Interviewer: A loop aspartate sits among tyrosines and a leucine at this site on the low molecular weight phosphotyrosine protein phosphatase from Ustilaginomycotina. The target sequence is: MSPEPINVLFCCLGNICRSPMAEAVFRHAVQKQRADDHFGVIDSCGTADYHEGEEPHSTTVKVCQENQVPINHIARAITRDDFYKFHYIFGMDTNNVKNLQRMQPKDSKAQVKLFSAFDDNATVMDPYYIGTSAFYTVFEQCQRYSRAFLDTLQRGSNAQL

The starting minibinder, 93 residues long, is: MDDEEFERRFEELIDELERDIRAAESREERARLLREYLERFAALYERYPEAAAGFVESVDEDAVFDRFEDNPAMLDAYLEILRLLTGLSVRRQ

Predicted starting complex, target first:
Amino acid sequence: MSPEPINVLFCCLGNICRSPMAEAVFRHAVQKQRADDHFGVIDSCGTADYHEGEEPHSTTVKVCQENQVPINHIARAITRDDFYKFHYIFGMDTNNVKNLQRMQPKDSKAQVKLFSAFDDNATVMDPYYIGTSAFYTVFEQCQRYSRAFLDTLQRGSNAQL
Amino acid sequence: MDDEEFERRFEELIDELERDIRAAESREERARLLREYLERFAALYERYPEAAAGFVESVDEDAVFDRFEDNPAMLDAYLEILRLLTGLSVRRQ
Repeated sequence: MSPEPINVLFCCLGNICRSPMAEAVFRHAVQKQRADDHFGVIDSCGTADYHEGEEPHSTTVKVCQENQVPINHIARAITRDDFYKFHYIFGMDTNNVKNLQRMQPKDSKAQVKLFSAFDDNATVMDPYYIGTSAFYTVFEQCQRYSRAFLDTLQRGSNAQL
Repeated sequence: MDDEEFERRFEELIDELERDIRAAESREERARLLREYLERFAALYERYPEAAAGFVESVDEDAVFDRFEDNPAMLDAYLEILRLLTGLSVRRQ
């Protein structure tokens, strides 16, 4: 009997730089570790709506492509239904997590956490206003935190939670 | 002092943005307004870069969320403005 697949959502403010990169990197890591059958939906969203309909930032796409990480996403705002569909909802920084916690319905069982919660609890700083080098730092953080999450699930006796 | 002048001008821009967002009729209009104001906040940063850096370091996240509890569009805009000021401060270093 197979356990139910785990749904994972990555969230930042605008859903064009950090969270689409996190989604792409995590999906790629799952595939590389042949863990595909443990996961259902892997997606990303924003807490704000002002980039809805936009593709990821060109530098996000460039960094992913350079690392042969497929990326395909259209920015969208988080919905109430997301809190019932997804088992893990990761914020990139503390403002994201606080915003998500404020939006989360009281009966939702989604685990709202910082992406780095299974590692160093550092934030993934928004690269948009810093410059290109910060996008590479974000990419490396996404790889690190994806690995930490996957390792934690592998060690845990109840990875379904 | 630069800190007081920055904060005064910052709050004037915030008040103007809030009025314009309240009058906006669509998500697209709010997004356009925000982009226009971000240029003005960037100019304010360039005028008072050290005061701006100190301001964002001192921000109380709980107070921001409380301030805009009933105005999600302004909360989102304010958080974006904080991202701008923080990013410019990091880049300057």

How do they meet?

Designer: The structures are predictions, and every binding outcome is computed from their interfaces rather than measured. That aspartate, target D126, forms a salt bridge with R83 on binder helix 5, a helix that also lies against target L13, Y50 and Y129. Binder helix 2 faces target D49, Y50 and E52, while helix 4 meets the target's helical stretch from T94 to R102.

Interviewer: Do R27H and L79S together reduce the binder's predicted affinity?

Designer: Yes, predicted affinity falls sharply. Originally, R27 on helix 2 forms a salt bridge with target E52, and L79 on helix 5 rests against target L13 and N95. The candidate cannot be placed reliably, so lost charge and lost hydrophobic bulk are only possible causes.

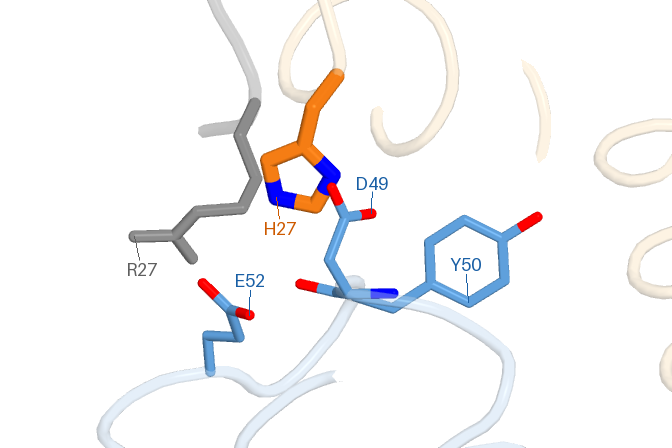
R27H with target D49, Y50 and E52, showing the old side chain in gray, the new in orange and target residues in blue. Dashes in these pictures mark polar contacts in a single prediction; the discussion ignores those that don't recur across predictions.

Interviewer: Is L75I with R91A expected to make the binder stick better?

Designer: No, predicted binding is much worse. Both helix 5 positions are peripheral: 75 grazes target N99 and R102 before and only N99 after, while 91 skims target Y129 and I130 either way. Such small changes don't explain the drop.

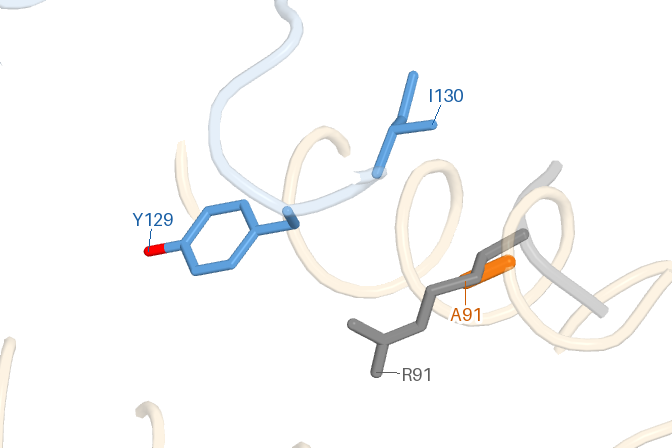
R91A with target Y129 and I130.

Interviewer: How would you characterise L75N alone?

Designer: Modelled binding is impaired. The asparagine still brushes target N99, but not R102. Elsewhere, binder E61 gains a salt bridge to target K98, and binder E80 loses its packing against target L13. The effect may be indirect.

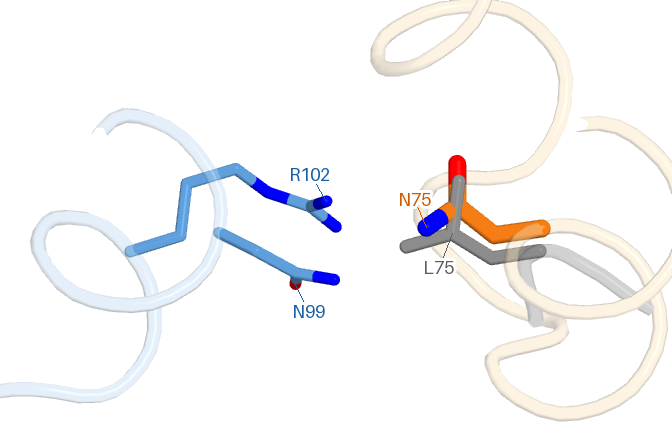
L75N with target N99 and R102.

Interviewer: Would a candidate with D76N and L84M be predicted to bind less well than the running best?

Designer: No, it is predicted to bind better, and becomes the running best. On helix 5, D76 only rests against target A48. N76 keeps that, reaches target L13, and hydrogen bonds to target N99 and the T47 backbone. Position 84 lies against target Y129 either way, while binder V90 leaves target M125. An amide can donate hydrogen bonds where a carboxylate cannot, which may help, but neither mutation is tested alone.

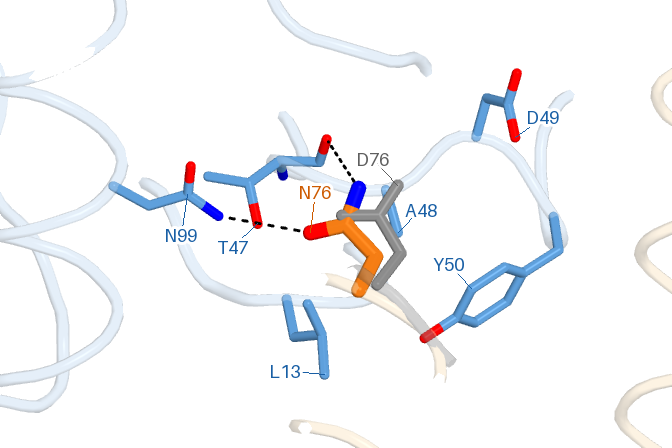
D76N with target L13, T47, A48, D49, Y50 and N99.

Interviewer: Does predicted binding survive R83N intact?

Designer: Yes, and it is predicted to improve greatly. Binder R83 touches target L13 and pairs with D126, but also sits near the positive target R18. The shorter, neutral asparagine lies against D126 and hydrogen bonds to it. Relief from repulsion plausibly outweighs the lost salt bridge. R83N joins D76N and L84M in the running best.

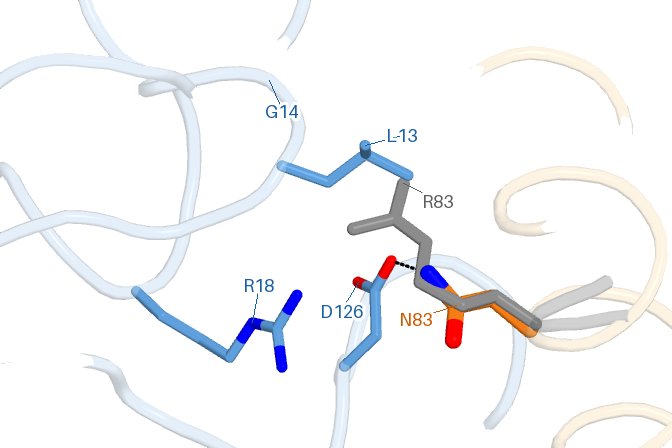
R83N with target L13, G14, R18 and D126.

Interviewer: Does A77E reduce the computed affinity?

Designer: No, computed affinity seems steady. This helix 5 alanine has no lasting target contact, and glutamate merely grazes target Y50. Binder R27 gains a salt bridge to target E52, while binder E61 loses its bridge to target K98. The mutation isn't kept.

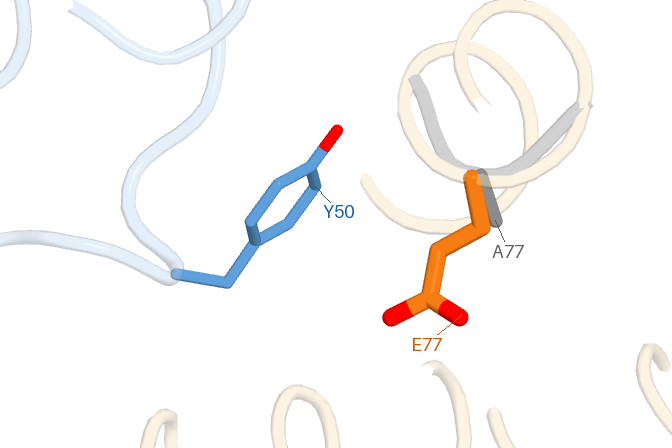
A77E with target Y50.

Interviewer: Should R27K with L75D make the binder stick better?

Designer: No, predicted binding stays roughly level, so neither is kept. Lysine preserves the arginine's charge and contact with target D49, and pairs with E52. Position 75 loses its faint contacts. Binder D66 gains a salt bridge to target R102 as binder R30 loses its bridge to target D49, perhaps an even trade.

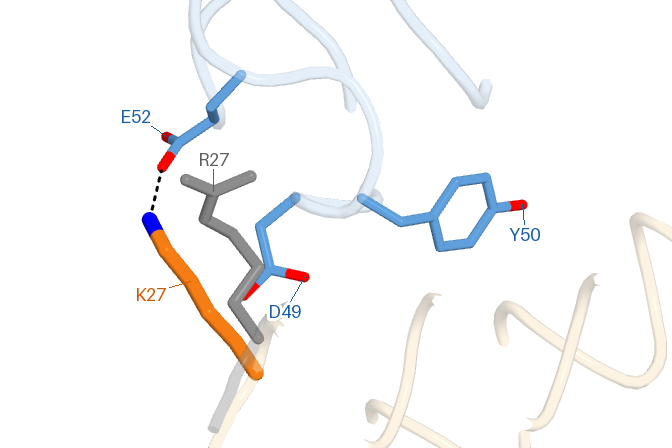
R27K with target D49, Y50 and E52.

Interviewer: What is the outcome of E61Q with E69D?

Designer: Predicted binding is severely impaired. On helix 4, E61 pairs with target K98, whereas neutral glutamine holds no stable contact. In a binder loop, shortening E69 removes a light touch on target R102. Less acidic reach toward this basic patch may matter, though other candidates lose the E61 bridge harmlessly.

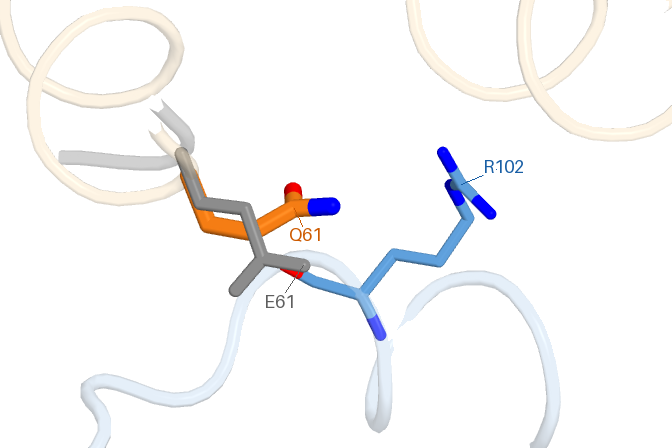
E61Q with target R102, the old binder laid onto the new pose.

Interviewer: Would A31M with A73F bind less well than the running best?

Designer: No, about as well in the prediction. Position 31 on helix 2 touches target Y50 before and after. On helix 5, A73 has no steady contact, while F73 adds packing and a backbone hydrogen bond to that tyrosine. However, binder N76 and E80 come away from target L13, possibly offsetting this. Neither mutation carries forward.

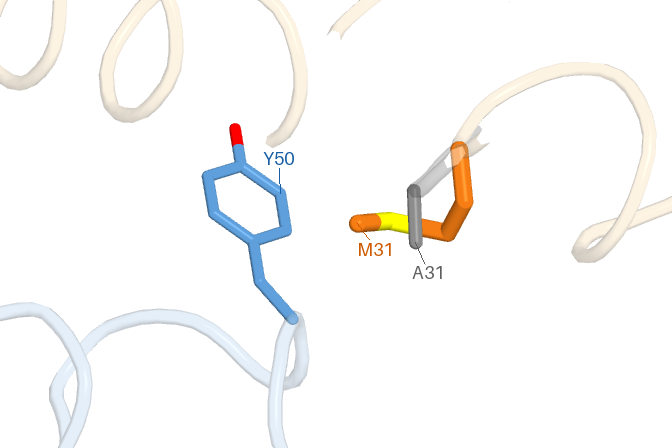
A31M with target Y50.

Interviewer: Does modelled binding come through A73I intact?

Designer: Yes, it is predicted to be about the same. Like alanine, isoleucine finds no consistent partner on the target. Salt bridges shift elsewhere without net benefit, and the running best stands.

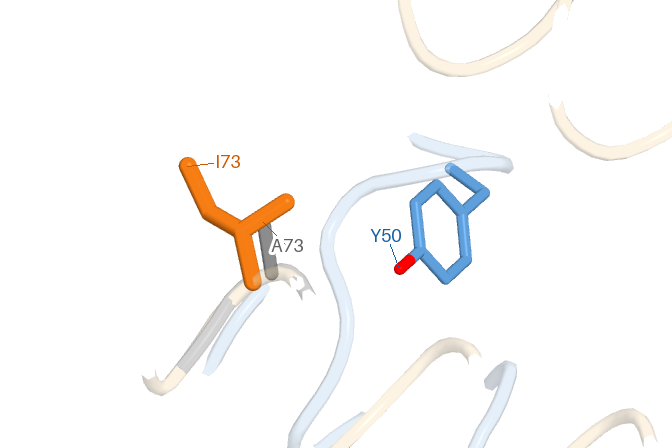
A73I with target Y50.

Interviewer: Do L79V and G87W lower the expected affinity?

Designer: Yes, expected affinity drops steeply. Binder L79 lies against target N95, and G87, also on helix 5, just reaches target Y129 and I130. Tryptophan may crowd that loop, and valine is shorter than leucine and less suited to helices. No trustworthy complex emerges to check either idea.

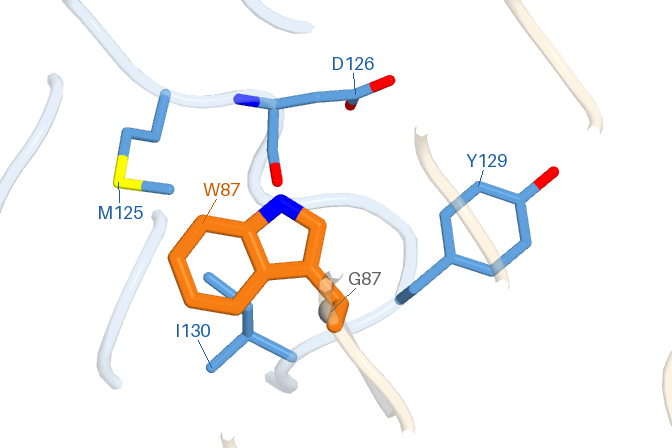
G87W with target M125, D126, Y129 and I130.

Interviewer: Is E61D with A73F predicted to tighten binding?

Designer: No, predicted binding hardly moves, and neither is retained. Binder D61 keeps the negative charge but trades the salt bridge with target K98 for contact with N95. F73 again adds packing against target Y50, without an overall gain.

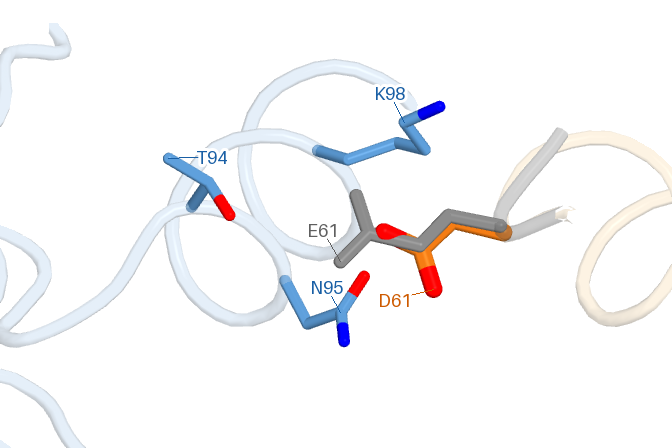
E61D with target T94, N95 and K98.

Interviewer: How would you describe the outcome of L79I with E80F?

Designer: Computed binding is essentially unchanged. Binder I79 keeps target N95 and adds L13. On the same helix, E80 hydrogen bonds to target Y129 but sits near the similarly charged D126. Phenylalanine gives up both the bond and the charge, and settles against target L13, A48, Y50 and H51. The gains and losses may cancel, and the running best stays.

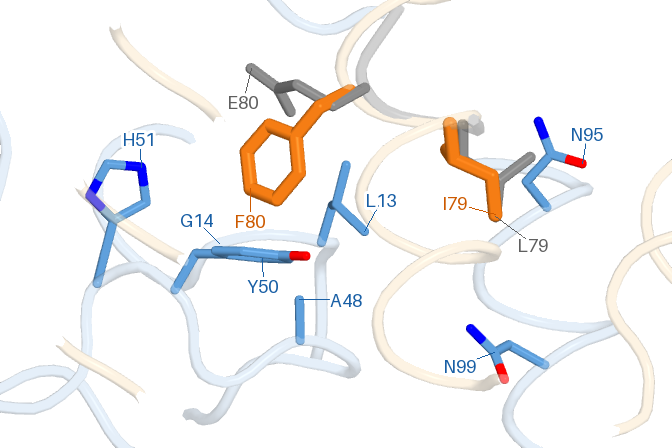
E80F and L79I with target L13, G14, A48, Y50, H51, N95 and N99.

Interviewer: Would D62E with M84R be expected to bind less well?

Designer: Yes, far less well by prediction. Beforehand, D62 on helix 4 pairs with target K98, and binder M84 leans on target Y129. A longer acid might upset that pairing, or arginine might suit the packing poorly, but the candidate's placement is too uncertain to tell.

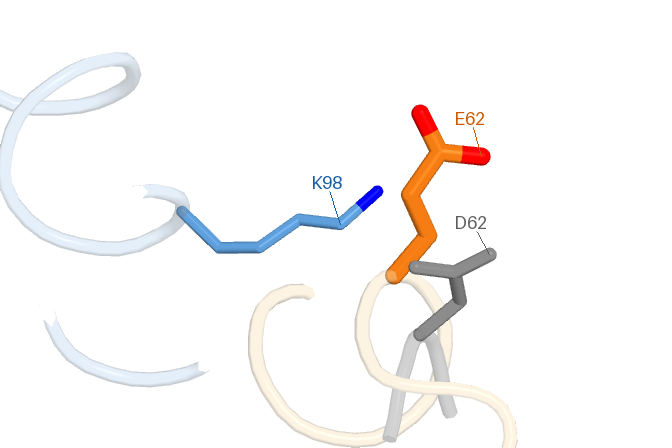
D62E with target K98.

Interviewer: Does predicted binding withstand N76M with M84Y?

Designer: No, it is predicted to weaken greatly. Binder M76 touches target L13, T47 and A48 but lacks the asparagine's hydrogen bonds to T47 and N99. Y84 still meets target Y129. The lost bonds are a plausible cause, though the bulkier ring at 84 could contribute.

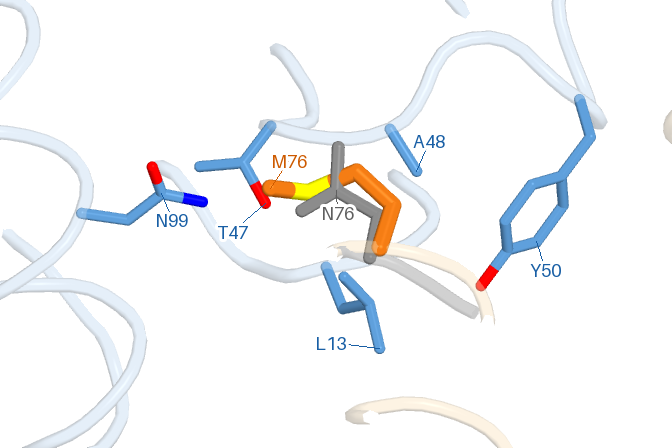
N76M with target L13, T47, A48, Y50 and N99.

Interviewer: Does G87F reduce the modelled affinity?

Designer: Yes, modelled affinity falls a long way. Phenylalanine presses against target Y129 and I130, which glycine only skims. Meanwhile binder N83 loses its packing against target D126, and binder V90 against target I130. The ring probably props the helix away from the loop.

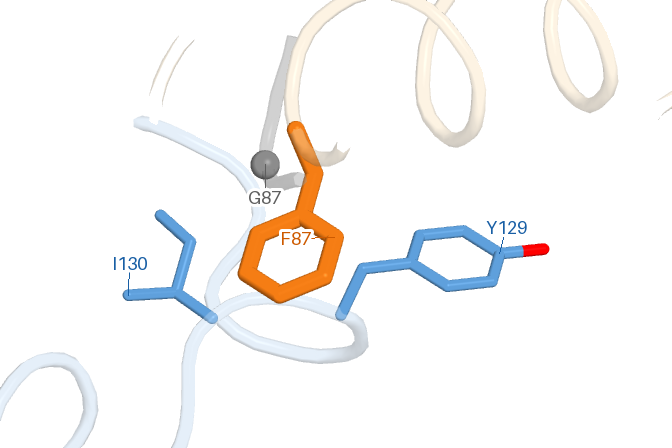
G87F with target Y129 and I130.

Interviewer: Which design comes out best overall?

Designer: The one carrying D76N, R83N and L84M. It is predicted to bind far better than the start, with a confidently modelled interface. Its sequence is: MDDEEFERRFEELIDELERDIRAAESREERARLLREYLERFAALYERYPEAAAGFVESVDEDAVFDRFEDNPAMLNAYLEILNMLTGLSVRRQ

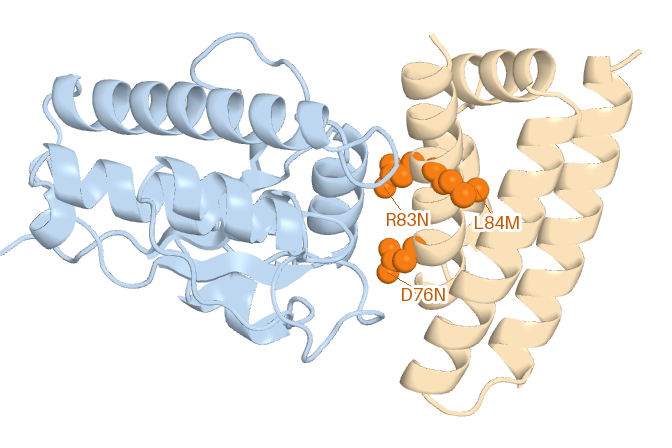
The final complex, with the target pale blue, the binder pale orange and side chains that differ from the start as orange spheres.

Interviewer: So what does this target want from a binder?

Designer: The predictions favor neutral amides on binder helix 5. The clearest case is N83, which hydrogen bonds to target D126 without bringing positive charge near R18. Binder N76 bonds to target T47 and N99, though its gain comes jointly with M84, a flexible hydrophobic residue against target Y129. Leucine and glutamate serve at binder 79 and 80, with isoleucine and phenylalanine an acceptable alternative pair.

Around that core, they favor complementary charges: basic binder residues at 27 and 30 facing target D49 and E52, and acids at 61 and 62 facing target K98. Nonpolar packing comes from binder A31 and L34 against target Y50, binder F65 against target N95, K98 and N99, and binder V90 against target I130.

They disfavor a large aromatic at binder 87, arginine at 83 and asparagine at 75. Serine or valine at 79, glutamine at 61, methionine at 76, and arginine or tyrosine at 84 are suspect, though each appears only alongside another mutation. Added contact with target Y50 brings no net predicted gain in these candidates, so the predictions favor protecting the amide hydrogen bonds and keeping glycine at 87 over adding bulk.